# Substitutions in a nanobody designed against L-dopachrome isomerase

Target, L-dopachrome isomerase from Cucujiformia: MPYFCLETNVPDEKIPADLPAKLCEVMAESSAKPLDVCCASVTGGVKMSWGGNNEPAALATFVGLAAIGVIGVEENKKHTKAFTDYLTKSIGIRADRIYITFIDAKTSGLGSKGTTYHEIYGF

Starting nanobody: EVQLVESGGGLVQPGGSLTLSCAASGFTISGYLLAWYRQAPGKKRELVAFIDSDGGTNYMDSVKGRFTISRDNAKNSVYLQMNSLRAEDTAVYYCAAIWLSYISLSWGQGTLVTVSS

The two are predicted to dock like this:
Amino acid sequence: MPYFCLETNVPDEKIPADLPAKLCEVMAESSAKPLDVCCASVTGGVKMSWGGNNEPAALATFVGLAAIGVIGVEENKKHTKAFTDYLTKSIGIRADRIYITFIDAKTSGLGSKGTTYHEIYGF
Amino acid sequence: EVQLVESGGGLVQPGGSLTLSCAASGFTISGYLLAWYRQAPGKKRELVAFIDSDGGTNYMDSVKGRFTISRDNAKNSVYLQMNSLRAEDTAVYYCAAIWLSYISLSWGQGTLVTVSS
């Protein structure tokens, strides 16, 4: 269930083809969750301005569930370090030009298999 | 193979107490959300309580203050302490492991609780 969406102005041709798969590995380790429940997407070549310039930058969203220990004050610190370190290494974005938004989706806020988590679980 | 085995059901007088136990095998309960559901005759199965991976709990309104869910990760077990039992608590009680990452759950076979004079 945890998933990570990355938008960046780094050109698509500069983004490793396996970056989404590698971000799933980072996520699985930092979340202590199986790799097969992790999802990541990467959009490169985005028209993006940060601080009035077009230097490399990234805007990301990490969606997870606090109820299974993925989202929280300490957890998000760990995720931020892991994703920032990897993105700096892999696509050359400075740490101070990466934003990650963390969302605790709740069971009423997640749909899969044609229904909601709330409908299946009753909470 | 994931298995959940409930025990501790039985016949009890109104106002009495019971402790339900659920022993899990085939997986380690730490990191997962566990729940008790119940189904009374002629009614749909309903959530009674759940306990998250950090020990946070939630209860249906009619059992708040009377029931306590707990987990023992070392014994791979989850419990439901039921106090001040009422006739409307009569049901088959099911232990469930909730697989939020996979949007699924695993059930036990259930244990019958009868509250009657």

The target site combines helical residues (Asp36, Val37, Tyr117, Ile120, Tyr121) with loops that include Lys33, Ala67, Ile68, Lys113 and Phe123. The starting binder lays CDR3 against target Tyr117 and Tyr121, while its Leu33, Leu47, Phe50 and Ile98 gather around target Phe123. Numbering is sequential along each chain and follows no antibody scheme. All structures and outcomes here are predicted, and none is measured.

1. Glycine 31 to isoleucine, phenylalanine 50 to methionine and serine 104 to tryptophan together lower predicted affinity. In the baseline, Gly31 grazes target Lys33 and Ile68, Phe50 rests on target Phe123, and Ser104 makes a backbone hydrogen bond to target Tyr121. The variant cannot be placed reliably, and no single substitution can be blamed.

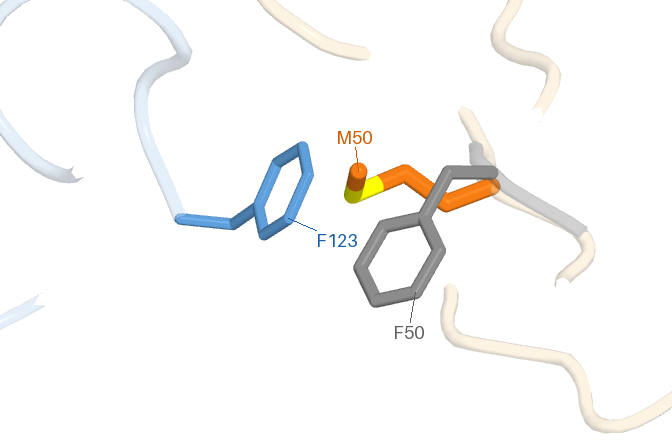
Phenylalanine 50 to methionine, overlaid on the earlier pose beside target Phe123, with the old side chain gray, the new one orange and the target blue. Dashes in these pictures mark polar contacts in a single prediction; a bond that most other predictions lack is treated as absent in the text.

2. Serine 53 to glutamate is inferior by the score. This CDR2 serine lightly touches target Ala67, Ile68 and Gly69. A longer, charged side chain may fit poorly there in this pose, but the variant gives no dependable structure to check.

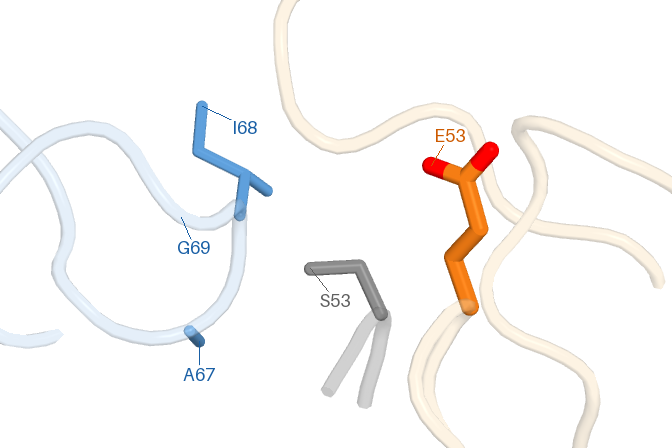
Serine 53 to glutamate, with target Ala67, Ile68 and Gly69.

3. With leucine 100 to threonine, computed binding goes down. The CDR3 leucine lies against target Leu65, Ile68, Tyr117 and Tyr121. Smaller and more polar, threonine probably fills this hydrophobic patch less well, although its placement is uncertain.

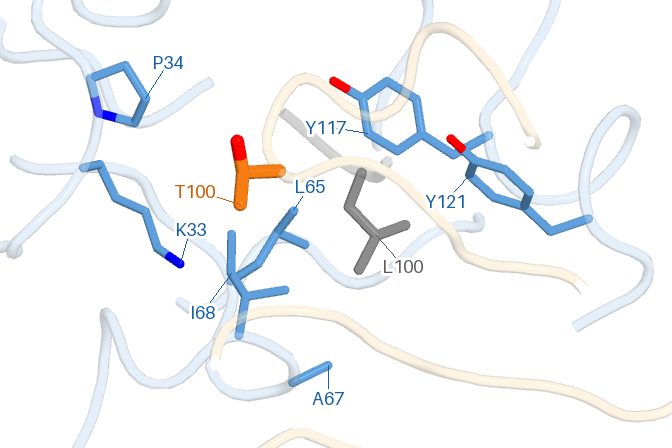
Leucine 100 to threonine, overlaid on the earlier pose among target Leu65, Ile68, Tyr117 and Tyr121.

4. Tyrosine 102 to glutamate raises predicted affinity and becomes the baseline. The CDR3 tyrosine hydrogen-bonds to target Asp36 and packs against Asp36 and Val37; glutamate retains only the backbone hydrogen bond to target Lys113. The pose shifts, so that binder Ser101 bonds to target Asp36 and binder Phe50 meets target Ala67 and Ile68. Meanwhile, binder Leu33 leaves target Phe123, and Leu100 leaves target Leu65 and Tyr117. The gain may come from this rearrangement more than from the glutamate's own contacts.

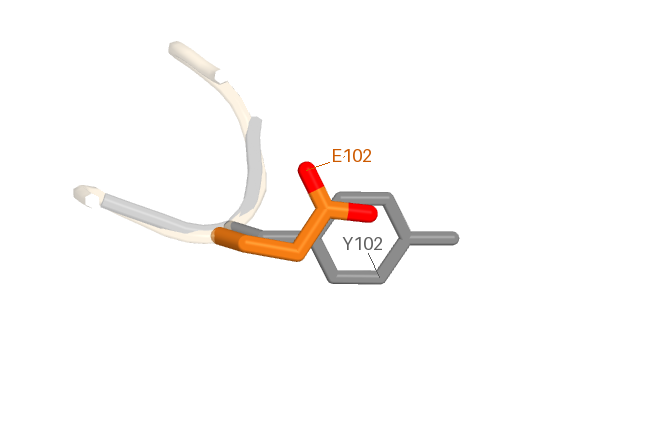
Tyrosine 102 to glutamate, with the old binder overlaid on the new pose.

5. Glycine 56 to leucine sends computed binding down. This CDR2 glycine has no stable target contact, and the variant has no reliable pose, so contacts do not explain the result. The loop may need a backbone shape that glycine adopts more easily.

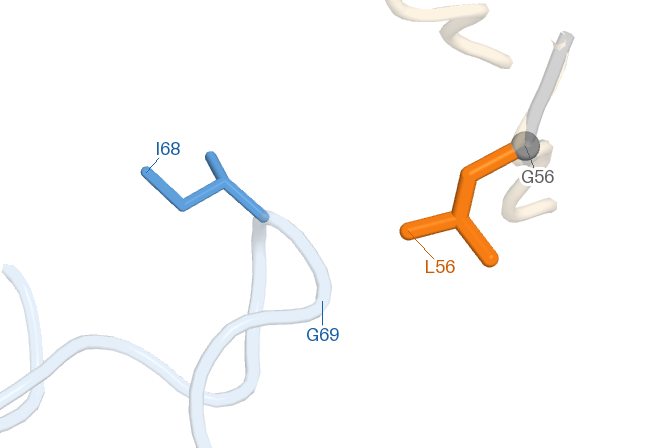
Glycine 56 to leucine, overlaid on the earlier pose near target Ile68 and Gly69.

6. With phenylalanine 50 to leucine, serine 53 to glutamate and isoleucine 103 to leucine, predicted affinity rises sharply, and all three are carried forward. In CDR2, position 50 moves from target Ala67 and Ile68 to Phe123, and Glu53 forms a salt bridge with target Lys33, where serine only grazed Ala32. In CDR3, Leu103 adds target Ser112 and Tyr121 to the packing on Lys113, Tyr117 and Ile120. Binder positions 102 and 103 lose their backbone bonds to target Lys113, while Ser104 regains one to target Tyr121. Charge pairing and broader packing are plausible causes, but neither is isolated. Glu53 was unfavorable alone in variant 2, so its value may depend on its surroundings.

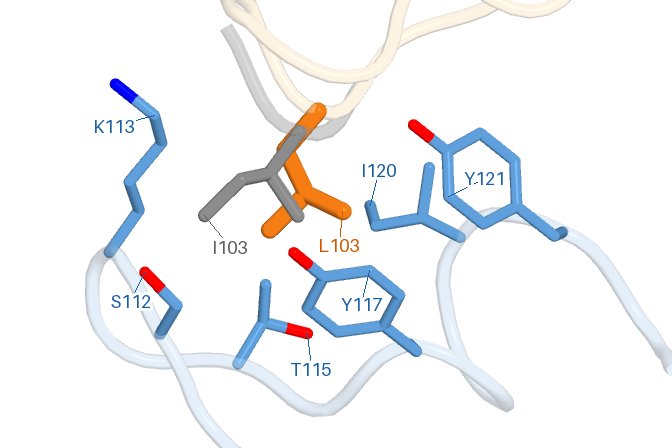
Isoleucine 103 to leucine, with target Ser112, Lys113, Tyr117, Ile120 and Tyr121.

7. Leucine 33 to isoleucine, in the binder's CDR1, is superior by the score and joins the baseline. Both side chains pack against target Ile68, so the contacts offer no explanation. Isoleucine's branching near the backbone may simply fit better.

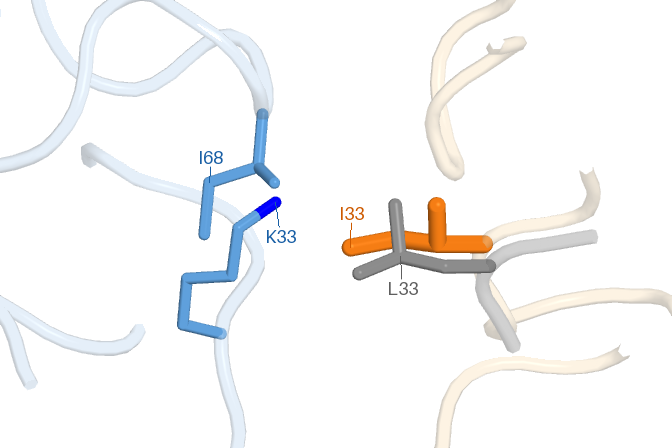
Binder leucine 33 to isoleucine, with target Lys33 and Ile68.

8. Serine 104 to glutamine leaves computed binding about level and is not retained. The backbone hydrogen bond from this CDR3 position to target Tyr121 gives way to glancing contact with Ile120 and Tyr121, suggesting that this bond is dispensable here.

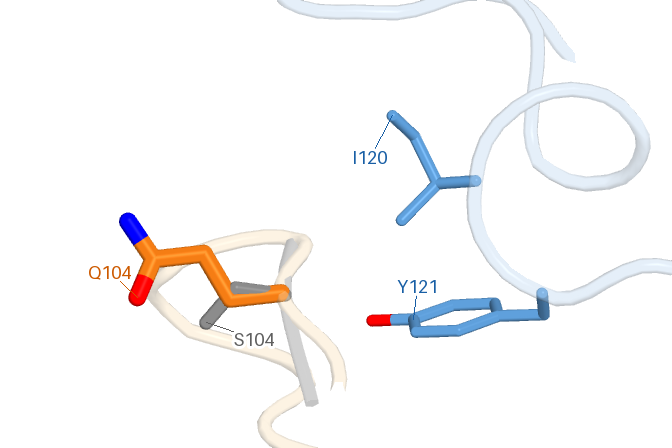
Serine 104 to glutamine, with target Ile120 and Tyr121.

9. Leucine 100 to phenylalanine, serine 101 to glutamine and leucine 105 to methionine, all in CDR3, make predicted affinity fall steeply. Phe100 reaches additional target residues, including Leu65, Tyr117 and Phe123. Gln101 trades bonds to target Asp36 and Lys113 for bonds to Tyr117 and the Met1 backbone, while Met105 stays on target Tyr121. In CDR2, however, Leu50, Glu53 and Asn58 lose contacts with target Ile68, Lys33 and Ala67, respectively. The bulkier CDR3 may gain its contacts at the expense of CDR2.

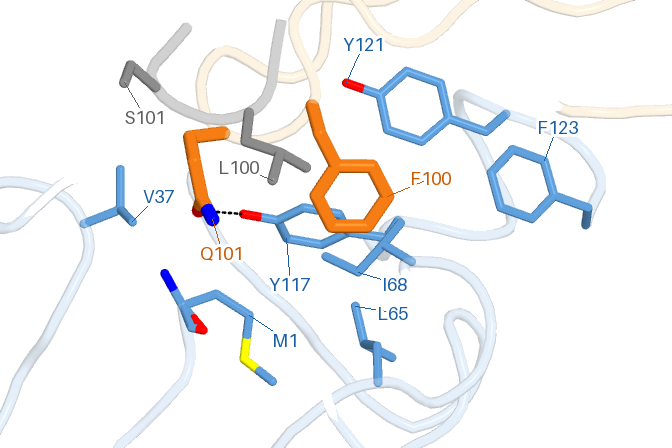
Leucine 100 to phenylalanine and serine 101 to glutamine, with target Met1, Val37, Leu65, Tyr117 and Phe123.

10. The variant combining leucine 50 to phenylalanine, aspartate 54 to serine and leucine 105 to valine is far inferior by the score. Position 50 exchanges target Phe123 for Ala67 while keeping Ile68. Position 54 still skims target Ala32, and 105 still meets target Tyr121. Glu53 no longer packs against target Lys33, and the hydrogen bonds from binder Asn58 and Ser104 disappear. The larger ring may displace CDR2, although its effect cannot be separated from the other substitutions.

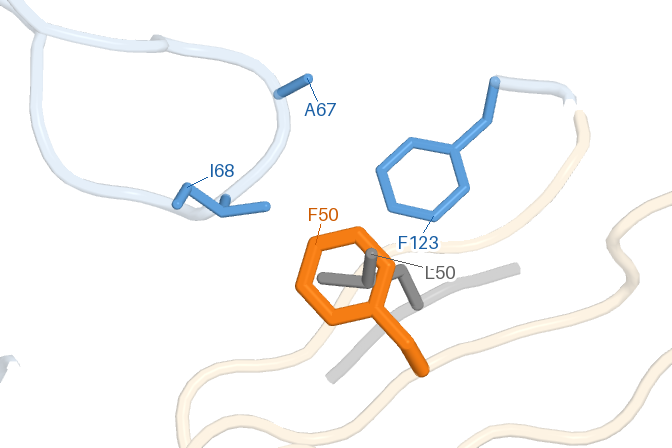
Leucine 50 to phenylalanine, with target Ala67, Ile68 and Phe123.

11. With aspartate 52 to threonine, computed binding goes up, giving a new baseline. The CDR2 aspartate hardly reaches target Ile68 and Gly69, whereas threonine packs against Ile68, a contact that binder Leu50 gives up. A neutral side chain with a methyl group probably suits this nonpolar surface better than a carboxylate.

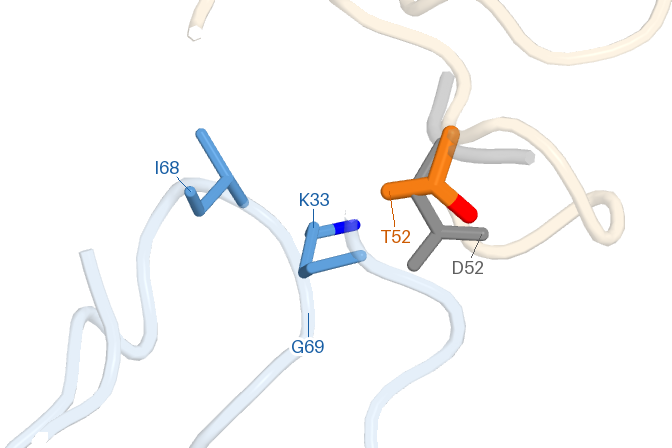
Aspartate 52 to threonine, with target Lys33, Ile68 and Gly69.

12. Isoleucine 98 to leucine leaves predicted affinity essentially unchanged, and the baseline keeps isoleucine. Either isomer at this CDR3 position rests against target Tyr121 and Phe123, which appear to tolerate both shapes.

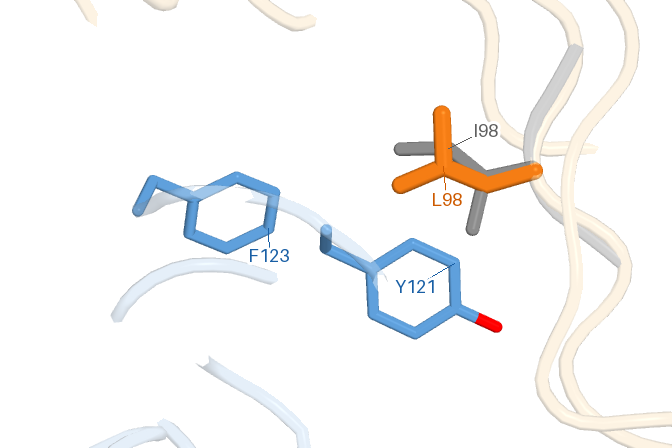
Isoleucine 98 to leucine, with target Tyr121 and Phe123.

13. Leucine 100 to glycine, leucine 103 to isoleucine and leucine 105 to isoleucine drive computed binding far down. All three leucines pack around target Tyr121; their replacements touch the target faintly or, at 105, not steadily at all. Binder Trp99 and Ser101 also lose their hydrogen bonds to target Tyr121 and Asp36. New contacts, including a salt bridge from Glu102 to target Lys113, apparently cannot make up for these losses.

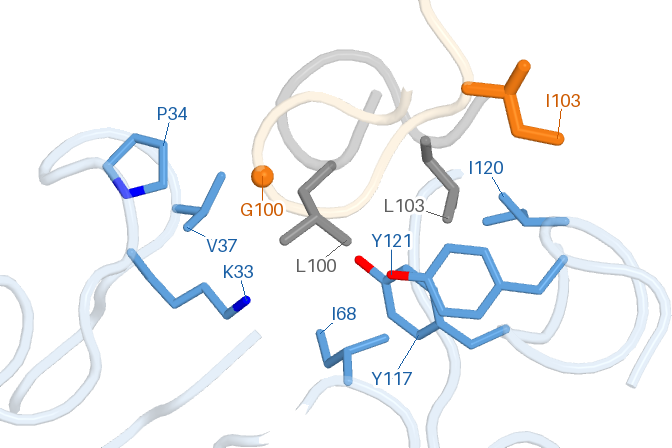
Leucine 100 to glycine and leucine 103 to isoleucine, with target Ile68, Tyr117, Ile120 and Tyr121.

14. With leucine 103 to tryptophan, predicted affinity falls. Tryptophan keeps all of leucine's packing partners and adds target Thr115 and Thr116, so lost contacts are not the explanation. The large ring may fit with some strain.

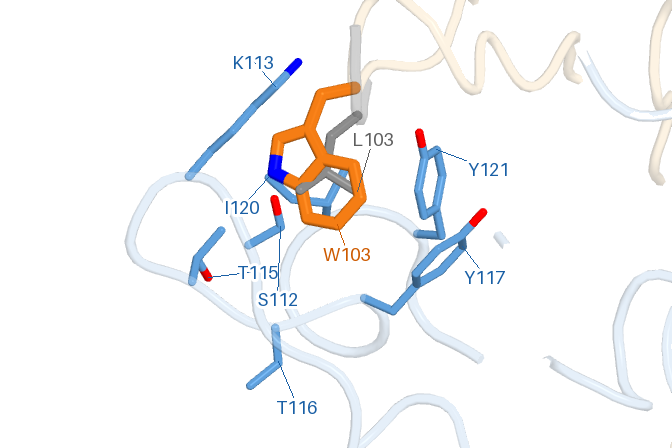
Leucine 103 to tryptophan, with target Lys113, Thr115, Thr116, Tyr117 and Tyr121.

15. Asparagine 58 to tyrosine proves inferior by the score. The CDR2 asparagine hydrogen-bonds to the backbone of target Ala67, which tyrosine merely brushes. The short amide probably has a reach and geometry that the ring cannot reproduce.

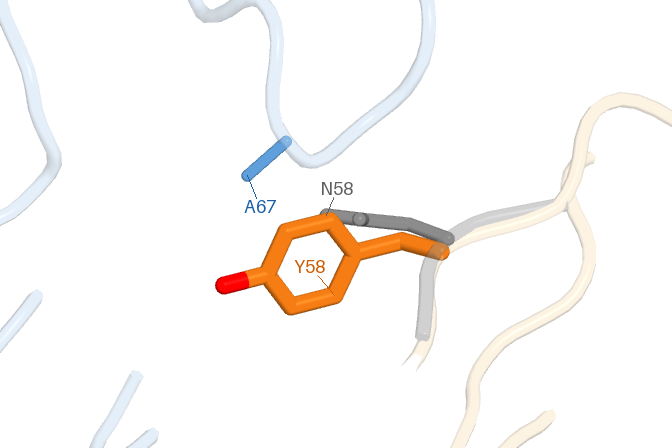
Asparagine 58 to tyrosine, with target Ala67.

16. For leucine 100 to histidine, serine 101 to lysine and glutamate 102 to glutamine, computed binding goes down sharply. His100 hydrogen-bonds to target Tyr121 but lacks leucine's packing on Lys33, Ile68 and Tyr121. Lys101 forms a salt bridge with target Asp36, and position 102 remains in marginal contact with target Lys113. Binder Trp99 and Ser104 lose their backbone bonds to target Tyr121, and Glu53 loses its packing on target Lys33. A cost for polarity at 100 would agree with variant 3, but is not isolated here.

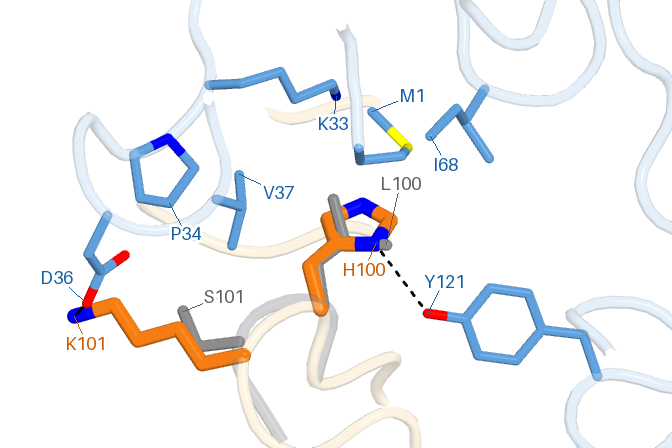
Leucine 100 to histidine and serine 101 to lysine, with target Lys33, Asp36, Ile68 and Tyr121.

The best design is variant 11, with a confidently modelled interface and predicted affinity far above that of the start. It differs from the start at Ile33, Leu50, Thr52, Glu53, Glu102 and Leu103.

Final nanobody: EVQLVESGGGLVQPGGSLTLSCAASGFTISGYILAWYRQAPGKKRELVALITEDGGTNYMDSVKGRFTISRDNAKNSVYLQMNSLRAEDTAVYYCAAIWLSELSLSWGQGTLVTVSS

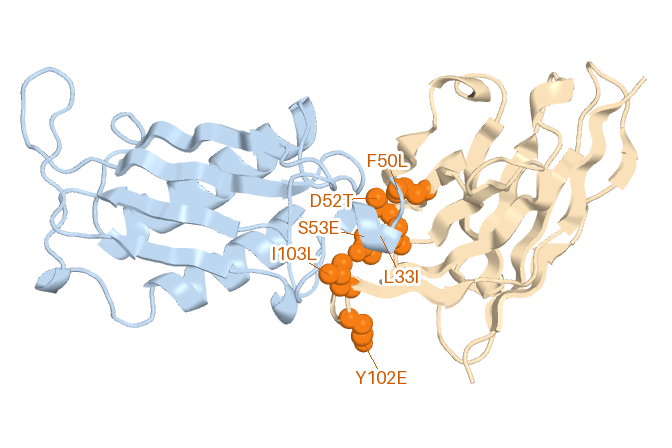
The final complex, with the target pale blue, the binder pale orange and the side chains that differ from the start as orange spheres.

Against this target, the predictions favor medium-sized aliphatic side chains around target Tyr121 and Phe123: binder leucines at 47, 50, 100, 103 and 105, and isoleucine or leucine at 98. Binder Ile33 and Thr52 cover target Ile68. Polar contacts border this core, linking binder Glu53 to target Lys33, Asn58 to the target Ala67 backbone, Ser101 to target Asp36, and Tyr37 and Trp99 to target Tyr121. At 102, glutamate is preferred to tyrosine despite making little contact.

The predictions disfavor threonine at 100, tryptophan at 103, tyrosine at 58 and leucine at 56. Glycine, histidine and phenylalanine at 100 also appear only in much poorer variants, though always alongside other substitutions. Extra contacts or salt bridges are no guarantee of higher predicted affinity, especially when they come at the cost of the CDR3 leucine packing or the CDR2 contacts.